Antibody substitutions against a DUF2383 domain-containing protein

This largely helical site on a DUF2383 domain-containing protein from Mycoplasmatota posed a problem of mixed chemistry. A few hydrophobic side chains lay among many charged and polar ones, so a binder had to cover the former while compensating the latter for displaced water. All structures and binding outcomes here were computed, not measured.

Target sequence: MAENKNALDELNKGCTIGIEAINSLMNKVNNHELKNTLEKLLKIYDKIEDKIHVQYNKYSGEEPHEIGSFEKVMTNYMSNMKTMMDHTDSKIVEVILQGINMGIIEGRKIINNKKIDKAVEKLLKEFIDDQEKIIEDLKKYL

Starting antibody Fv: VH: EVQLVESGGGLVQPGGSLRLSCAASEFFFLAYSMSWVRQAPGKGLEWVSVIKVDDTTYYADSVKGRFTISRDNSKNTLYLQMNSLRAEDTGVYYCARVKLLIFFYWGQGTLVTVSS VL: DIQMTQSPSSLSASVGDRVTITCQASQDISDALNWYQQKPGKAPKLLIFDATKLQTGVPSRFSASGSGTDFTFTISSLQPEDIATYYCHQSYSYRTTFGQGTRLEIK

Structure prediction before any mutation:
Amino acid sequence: MAENKNALDELNKGCTIGIEAINSLMNKVNNHELKNTLEKLLKIYDKIEDKIHVQYNKYSGEEPHEIGSFEKVMTNYMSNMKTMMDHTDSKIVEVILQGINMGIIEGRKIINNKKIDKAVEKLLKEFIDDQEKIIEDLKKYL
Amino acid sequence: EVQLVESGGGLVQPGGSLRLSCAASEFFFLAYSMSWVRQAPGKGLEWVSVIKVDDTTYYADSVKGRFTISRDNSKNTLYLQMNSLRAEDTGVYYCARVKLLIFFYWGQGTLVTVSS
Amino acid sequence: DIQMTQSPSSLSASVGDRVTITCQASQDISDALNWYQQKPGKAPKLLIFDATKLQTGVPSRFSASGSGTDFTFTISSLQPEDIATYYCHQSYSYRTTFGQGTRLEIK
């Protein structure tokens, strides 16, 4: 009944998609302060990924769950982002905020619905808290 | 598609120095950790060094103190400065893009030969 | 450092054969075991990570299993393009290490 590795896998996918979204859009950002804010978000993802690594190494022999609707949602998000025509700073932030909120929602679904250890739950809550704080920094560029 | 192109390899005498470059394209360079992995002729793979997103660096014991990994994000270029070269440093040096210590994308490699 | 020992060091098999390569770690590395393919004259390519997960684009004839110290890599039906050297690799510690490699040839 262990779902800890699945939760960590989903969190890692959230970080990966966030990194890839910034990767796709950063060269199109005009405002220097917005670039700095997005670099801050990259460092947040890097720190969370380090903690994922430590937690993941504590679980052995657990079978990963089938990747469900969240991966499809993130795939659709990446596809829409890569085909968007408007690259104003405002639109870029709108797209990034959409991705951030999708990660928060998935993180909460995992916390509410999966049986996970307190250390893994704490990491998900930290991710959600960091994402909510960066939303406040990003709102003014809309 | 991710592209990683190494350069700067060549023939150098023991005790000499050489600087390798890895030009990265098709991704935002600052977003990822990067690593060097080497392979002696006819031998297996050996991790050399990694530089993380926050610029923290780690080295294999065999190169610590002699090699320095660095990057220039404005040029999308990873570097490996190799000093006090030894014959056992001979090999193909690969640049790799890293996630959680896993080498997901590799360059083509550049050959370093250390011999008198 | 964590020593990774592959077996066998080389093997020869026919097209269509099931091929098995093993990898043993000198200590428990959980699921932090990855498999790479290196074709002659080419850079390595990631096939499998975290003991069992197939990288995108890797054919389903490749699979792997194991946890802790003992890991197995399998090609269910060998193809001519699978001629390569295969490496296991532990990503458990920052001082990451590879097995010595297994050279696979077609009879």

Residues are numbered sequentially along each chain, and binder residues are marked heavy or light. Each candidate was made from the working design, meaning the best one up to that point.

The first candidate combined heavy F28H and heavy K99Q, and binding was expected to decrease sharply relative to the starting design. Heavy F28, in CDR-H1, had rested against target N23, M26 and L42, while heavy K99, in CDR-H3, had hydrogen-bonded to target T16 and paired with target E49. The candidate could not be placed reliably on the target. Lost hydrophobic surface, lost charge or both may have been responsible.

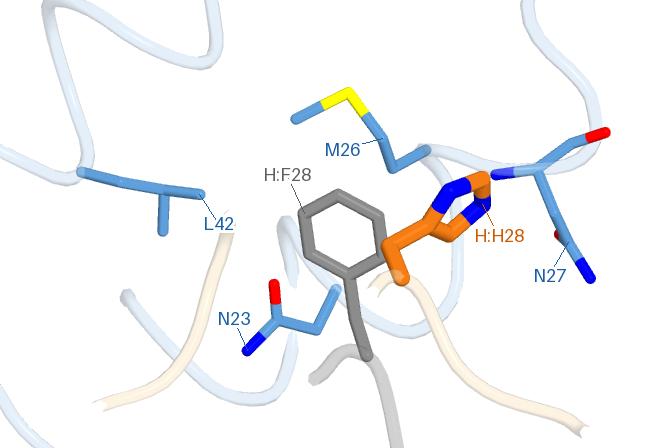
Heavy F28H near target N23, M26 and L42, with the old side chain in gray, the new one in orange and target residues in blue. In every panel, a dashed line is a polar contact in that particular model; the text follows the consensus of the predictions, so the two can differ.

Following heavy F28Y, predicted binding was greatly enhanced. The tyrosine kept the backbone hydrogen bond to target N23 and the packing against target M26 and L42, and it also reached target E39, contacting it and forming a hydrogen bond. The ring probably suited the hydrophobic patch while the added hydroxyl satisfied the carboxylate at its edge. This candidate became the working design.

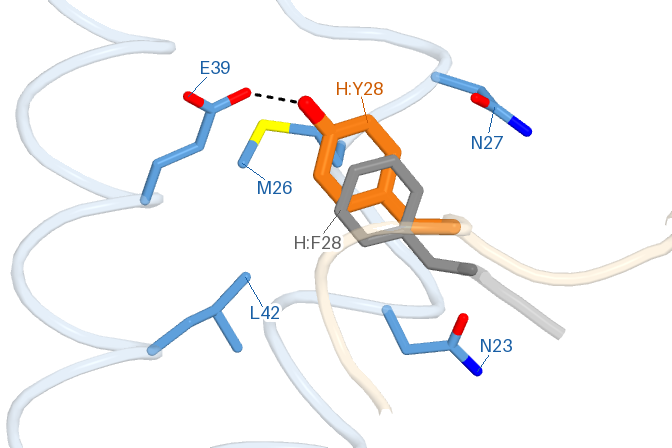
Heavy F28Y with target N23, M26, E39 and L42.

The candidate carrying heavy Y28F and light Y92S was predicted to bind far less avidly than the working design. The reversion removed the hydroxyl that had bonded to target E39. In CDR-L3, serine replaced a tyrosine that had leaned on target N57 and bonded through its backbone to target H53. No dependable pose emerged. Phenylalanine had already compared poorly with tyrosine at heavy 28, so any additional cost of the serine was unclear.

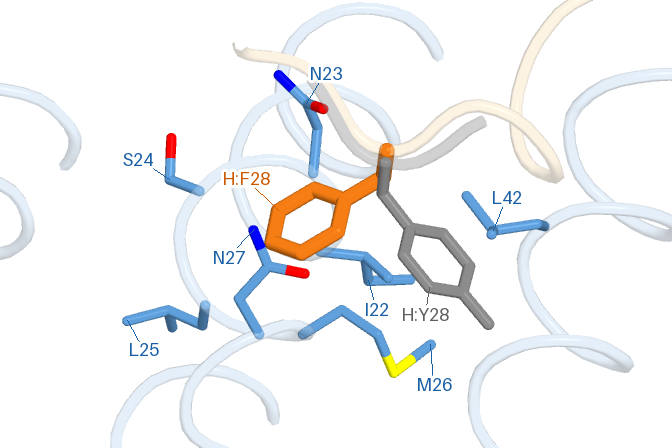
Heavy Y28F laid onto the earlier design's pose, beside target N23, M26 and L42.

The heavy S33G candidate was modelled to engage the target about as strongly as the working design did. This CDR-H1 serine had only grazed target D46, and glycine made no lasting contact. Heavy K52 also lost its salt bridge to target D46, which suggested that neither interaction contributed much. The substitution was not kept.

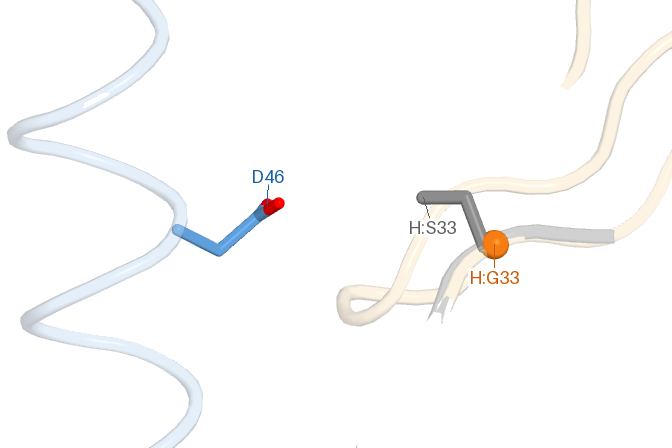
Heavy S33G beside target D46.

With heavy Y32D, binding was expected to fall far below that of the working design. The CDR-H1 tyrosine had covered target I19 and N23, whereas aspartate found no stable partner, and neighboring heavy A31 shifted from target L42 to target N23. A short, charged side chain was probably a poor replacement for a ring lying over isoleucine.

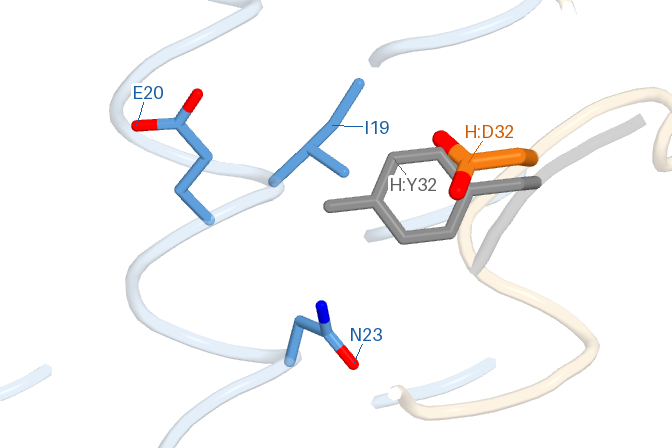
Heavy Y32D with target I19, E20 and N23.

Following heavy F27S and light Y92T, computed binding was greatly reduced. Heavy 27, in CDR-H1, only brushed the target with either residue. Light T92 lacked the tyrosine's packing against target N57 and its backbone hydrogen bond to target H53, retaining just a faint contact with that histidine. New packing between light D50 and target Y56 did not make up the difference. The visible losses pointed toward light 92, although the substitutions were not separated.

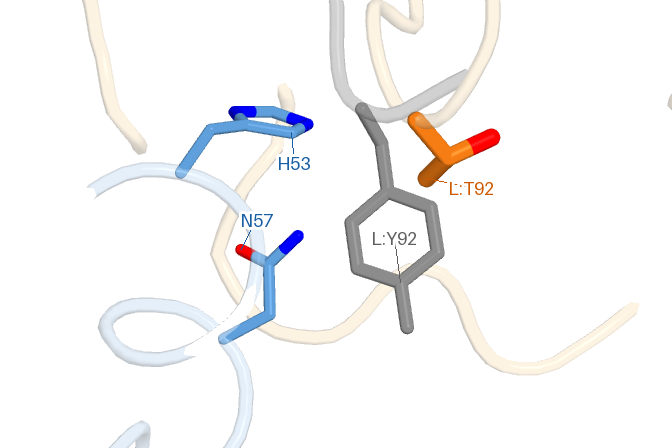
Light Y92T with target H53 and N57.

The candidate with light A32M and light K53G was predicted to bind about as well as the working design. In CDR-L1, methionine reached target H53 and Y56 where alanine had made no persistent contact, and light Y92 gained a hydrogen bond to target N57. In CDR-L2, glycine gave up the lysine's salt bridge to target D9. Gain and loss may have cancelled, or both may have been small. Neither substitution was carried forward.

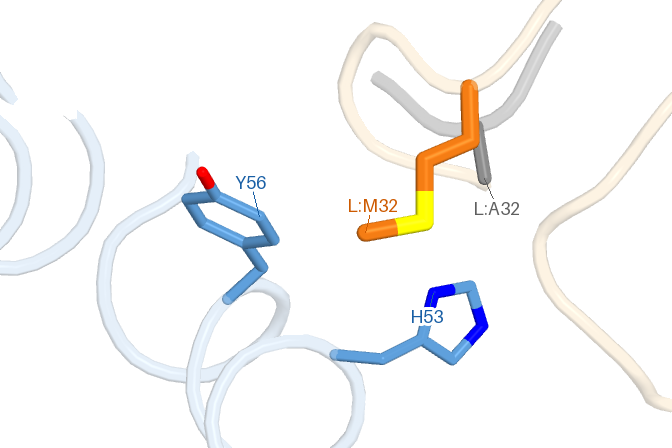
Light A32M with target H53 and Y56.

The heavy Y28V candidate engaged the target much less strongly than the working design did, according to the prediction. Valine preserved the backbone hydrogen bond to target N23 and sat against target N23 and M26, but no longer reached target L42 or E39. Heavy K99 picked up some packing against target E49. The value of heavy 28 therefore seemed to depend on a side chain long enough to span the patch.

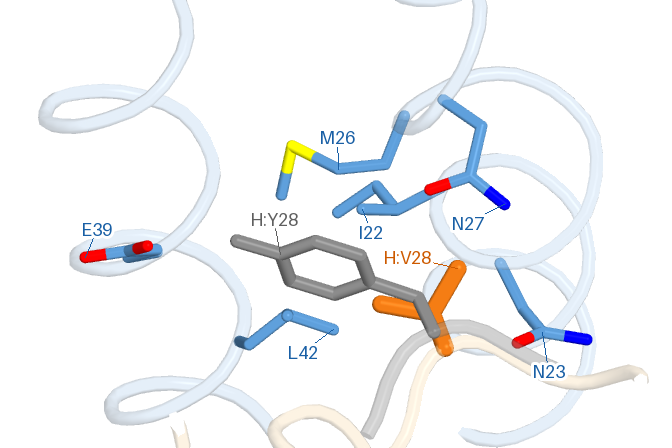
Heavy Y28V with target N23, M26, E39 and L42.

Once heavy A31M was introduced, binding was expected to decrease steeply. The CDR-H1 alanine had fitted against target L42, and the methionine candidate had no trustworthy pose. Although methionine is chemically compatible with leucine, there may have been room for little more than a methyl group. That remained an inference without new contacts to examine.

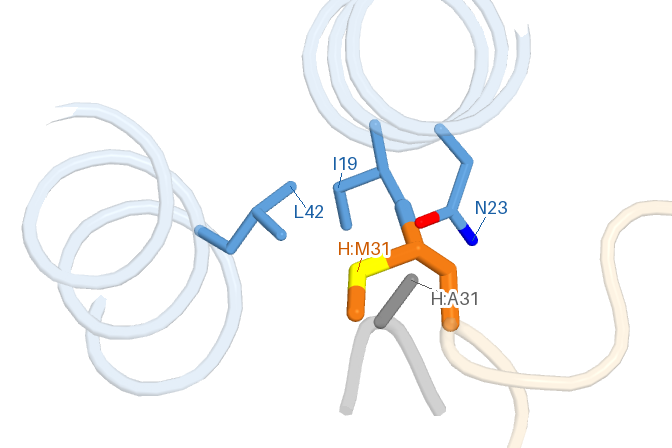
Heavy A31M with target I19, N23 and L42.

Following heavy Y28N and heavy K99R, predicted binding was much reduced. Asparagine removed the ring that had stretched across target M26, L42 and E39. Arginine kept the charge of the lysine that had engaged target T16 and E49, but changed its shape. The complex could not be modelled with confidence. The valine result made heavy 28 a plausible culprit, and this pairing said little about arginine itself.

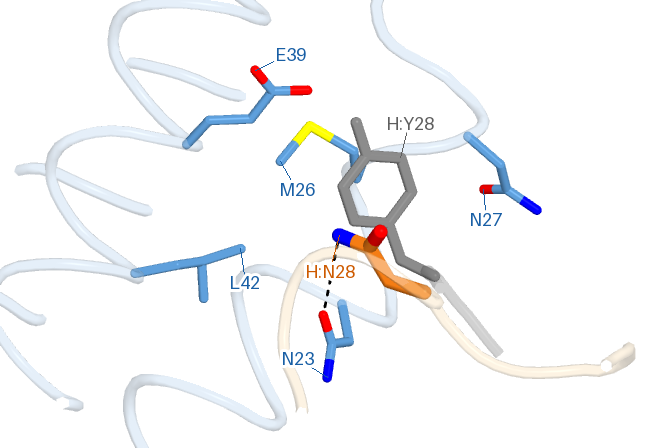
Heavy Y28N with target N23, M26, E39 and L42.

The candidate combining heavy S33K and light R95T was predicted to bind more avidly than the working design. Where serine had scarcely reached target D46, heavy K33 formed salt bridges with target D46 and D50, while heavy K52 relinquished its own bridge to target D46. Light 95, in CDR-L3, had no consistent target contact before or after. A lysine between acids a helical turn apart was the likelier explanation, though an indirect light-chain effect was possible. Both substitutions entered the working design.

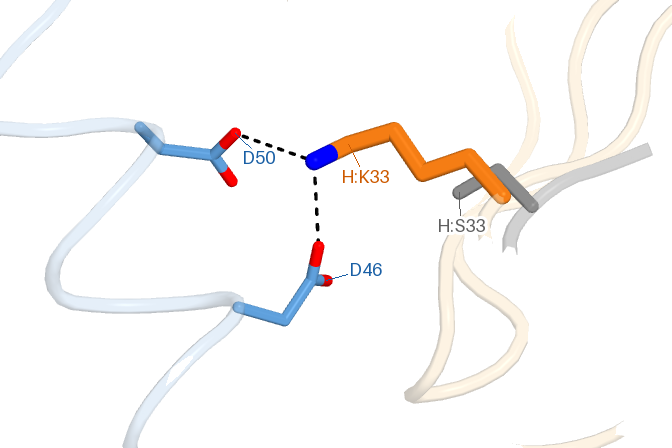
Heavy S33K with target D46 and D50.

The candidate with heavy V53Y and heavy L100N was computed to engage the target far less strongly than the working design did. Heavy V53, in CDR-H2, had nestled among target L42, K43 and D46, with a backbone hydrogen bond to the aspartate, but tyrosine retained only target K43. In CDR-H3, asparagine traded the leucine's packing against target E49 for a hydrogen bond to target N12. Light S30 also lost its packing against target N57, and light S91 its backbone bond to target H53. Either substitution could have disturbed the fit.

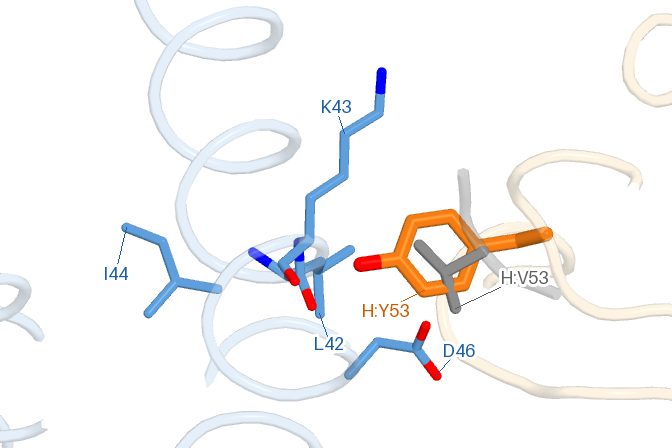
Heavy V53Y with target L42, K43 and D46.

With heavy K52E, binding was expected to drop far below that of the working design. The CDR-H2 lysine had paired with target D50, and glutamate instead put a negative charge near target D46 and D50. Repulsion was the likely cause. Other contacts rearranged as well: heavy D54 gained a salt bridge to target K47, but heavy V53 left target L42 and light Y92 lost its backbone bond to target H53.

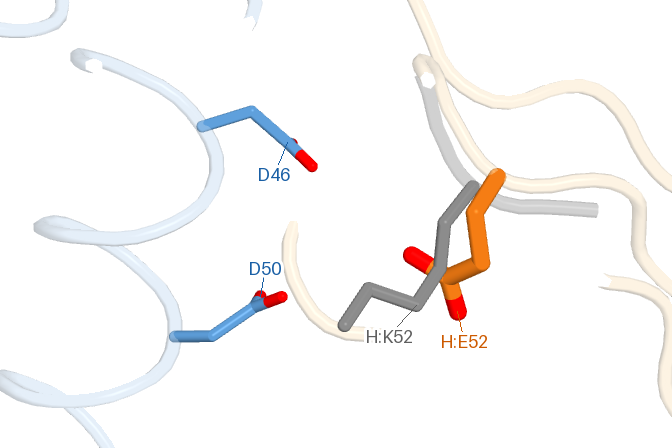
Heavy K52E with target D46 and D50.

Following light T52A, modelled binding was essentially unaltered. The CDR-L2 threonine had made only glancing contact with target E62, and alanine made none that persisted. This peripheral position appeared to contribute little, and the working design kept its threonine.

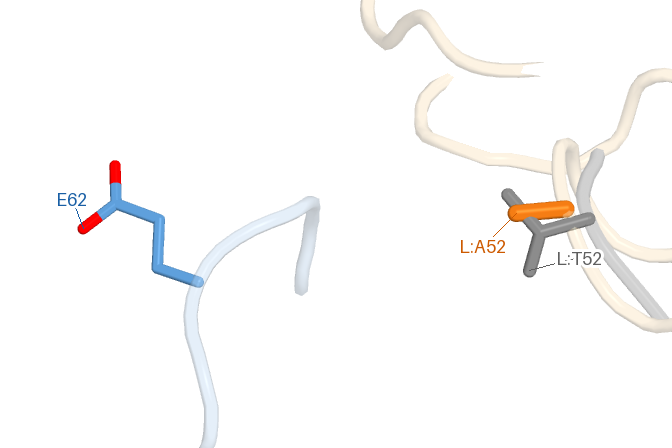
Light T52A beside target E62.

The candidate carrying heavy Y32V and light S30L was predicted to bind much less avidly than the working design. Heavy Y32 had covered target I19 and N23 and, in this background, hydrogen-bonded to target E20, whereas valine merely skimmed target I19. In CDR-L1, leucine lay against target N57 and K58 but lacked the serine's hydrogen bond to the backbone of target Y59. Light D50 gained interactions with target K5 and Y56, while light Y92 lost its backbone bond to target H53. Removing the heavy 32 ring echoed the aspartate result, but light S30L may have shared the blame.

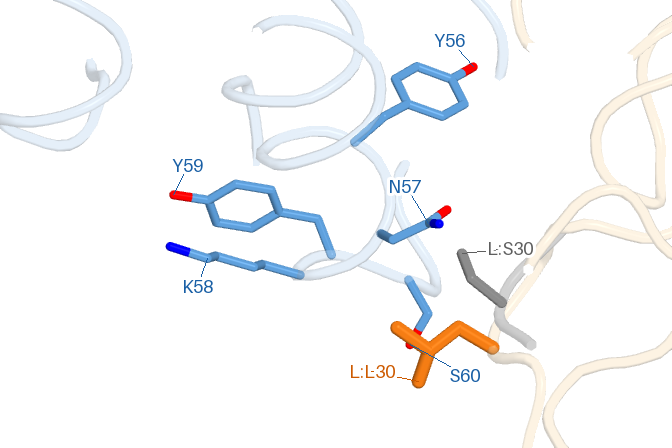
Light S30L with target N57, K58 and Y59.

The heavy V53D candidate was modelled to engage the target far more weakly than the working design did. No reliable arrangement of the complex was found. Valine had been tucked against target L42, K43 and D46, so aspartate would presumably have brought a partly buried carboxylate next to a leucine and another acid, a cost that nearby target K43 apparently could not offset.

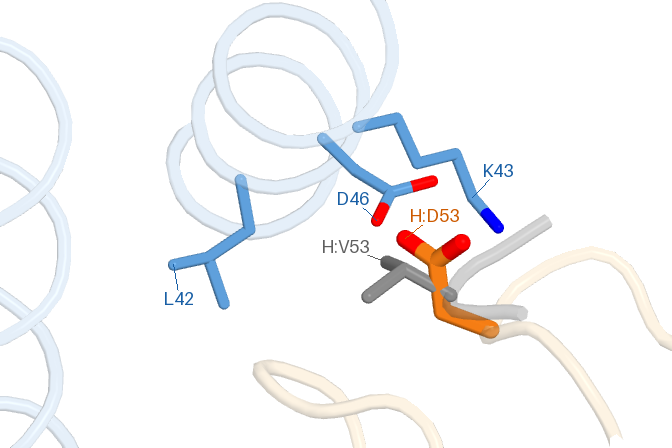
Heavy V53D with target L42, K43 and D46.

Once heavy Y32F and heavy K99R were introduced together, binding was expected to increase relative to the working design. Phenylalanine kept the packing against target I19 and N23 while giving up the hydrogen bond to target E20. Arginine retained the bond to target T16 and the salt bridge to target E49, lay along that glutamate and added a hydrogen bond to target N12. The backbone of heavy L100 also gained a bond to target E49. The broader reach of the guanidinium group plausibly helped, although neither substitution was tested alone, and the earlier poor result with arginine now looked more attributable to heavy Y28N. Both substitutions were kept.

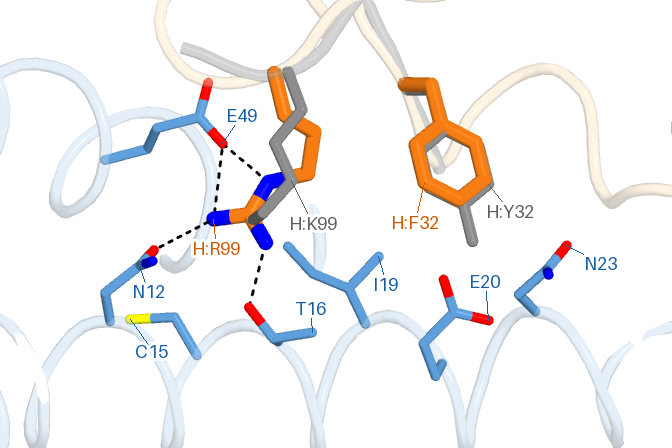
Heavy K99R and heavy Y32F with target N12, T16, I19, E20, N23 and E49.

That candidate was the best overall. It carried heavy F28Y, Y32F, S33K and K99R together with light R95T, had a confidently modelled interface, and was predicted to bind far better than the starting design.

Final sequence: VH: EVQLVESGGGLVQPGGSLRLSCAASEFYFLAFKMSWVRQAPGKGLEWVSVIKVDDTTYYADSVKGRFTISRDNSKNTLYLQMNSLRAEDTGVYYCARVRLLIFFYWGQGTLVTVSS VL: DIQMTQSPSSLSASVGDRVTITCQASQDISDALNWYQQKPGKAPKLLIFDATKLQTGVPSRFSASGSGTDFTFTISSLQPEDIATYYCHQSYSYTTTFGQGTRLEIK

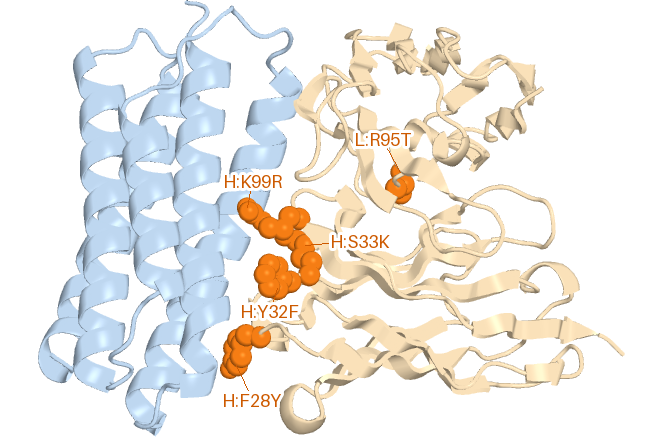
The whole final complex, with the target in pale blue, the binder in pale orange and side chains that differ from the start as orange spheres.

The predictions favored aromatic coverage of the target's hydrophobic patch by CDR-H1. The clearest preference was for tyrosine at heavy 28, spanning target M26 and L42 and hydrogen-bonding to target E39. Heavy 32 appeared to need a ring over target I19 and N23, with the hydroxyl dispensable. Compact nonpolar residues suited the close positions around target L42, namely alanine at heavy 31 and valine at heavy 53.

Opposite target D46, E49 and D50, the predictions favored positive charge: lysine at heavy 52 and, on evidence from paired substitutions, lysine at heavy 33 and arginine at heavy 99. Heavy L100 against target E49, and light Y92 and S30 along the target stretch from H53 to Y59, seemed worth retaining, though none was changed alone. The changes to avoid were acids at heavy 52 or 53, loss of the ring at heavy 28 or 32, and added bulk at heavy 31 or, less certainly, heavy 53.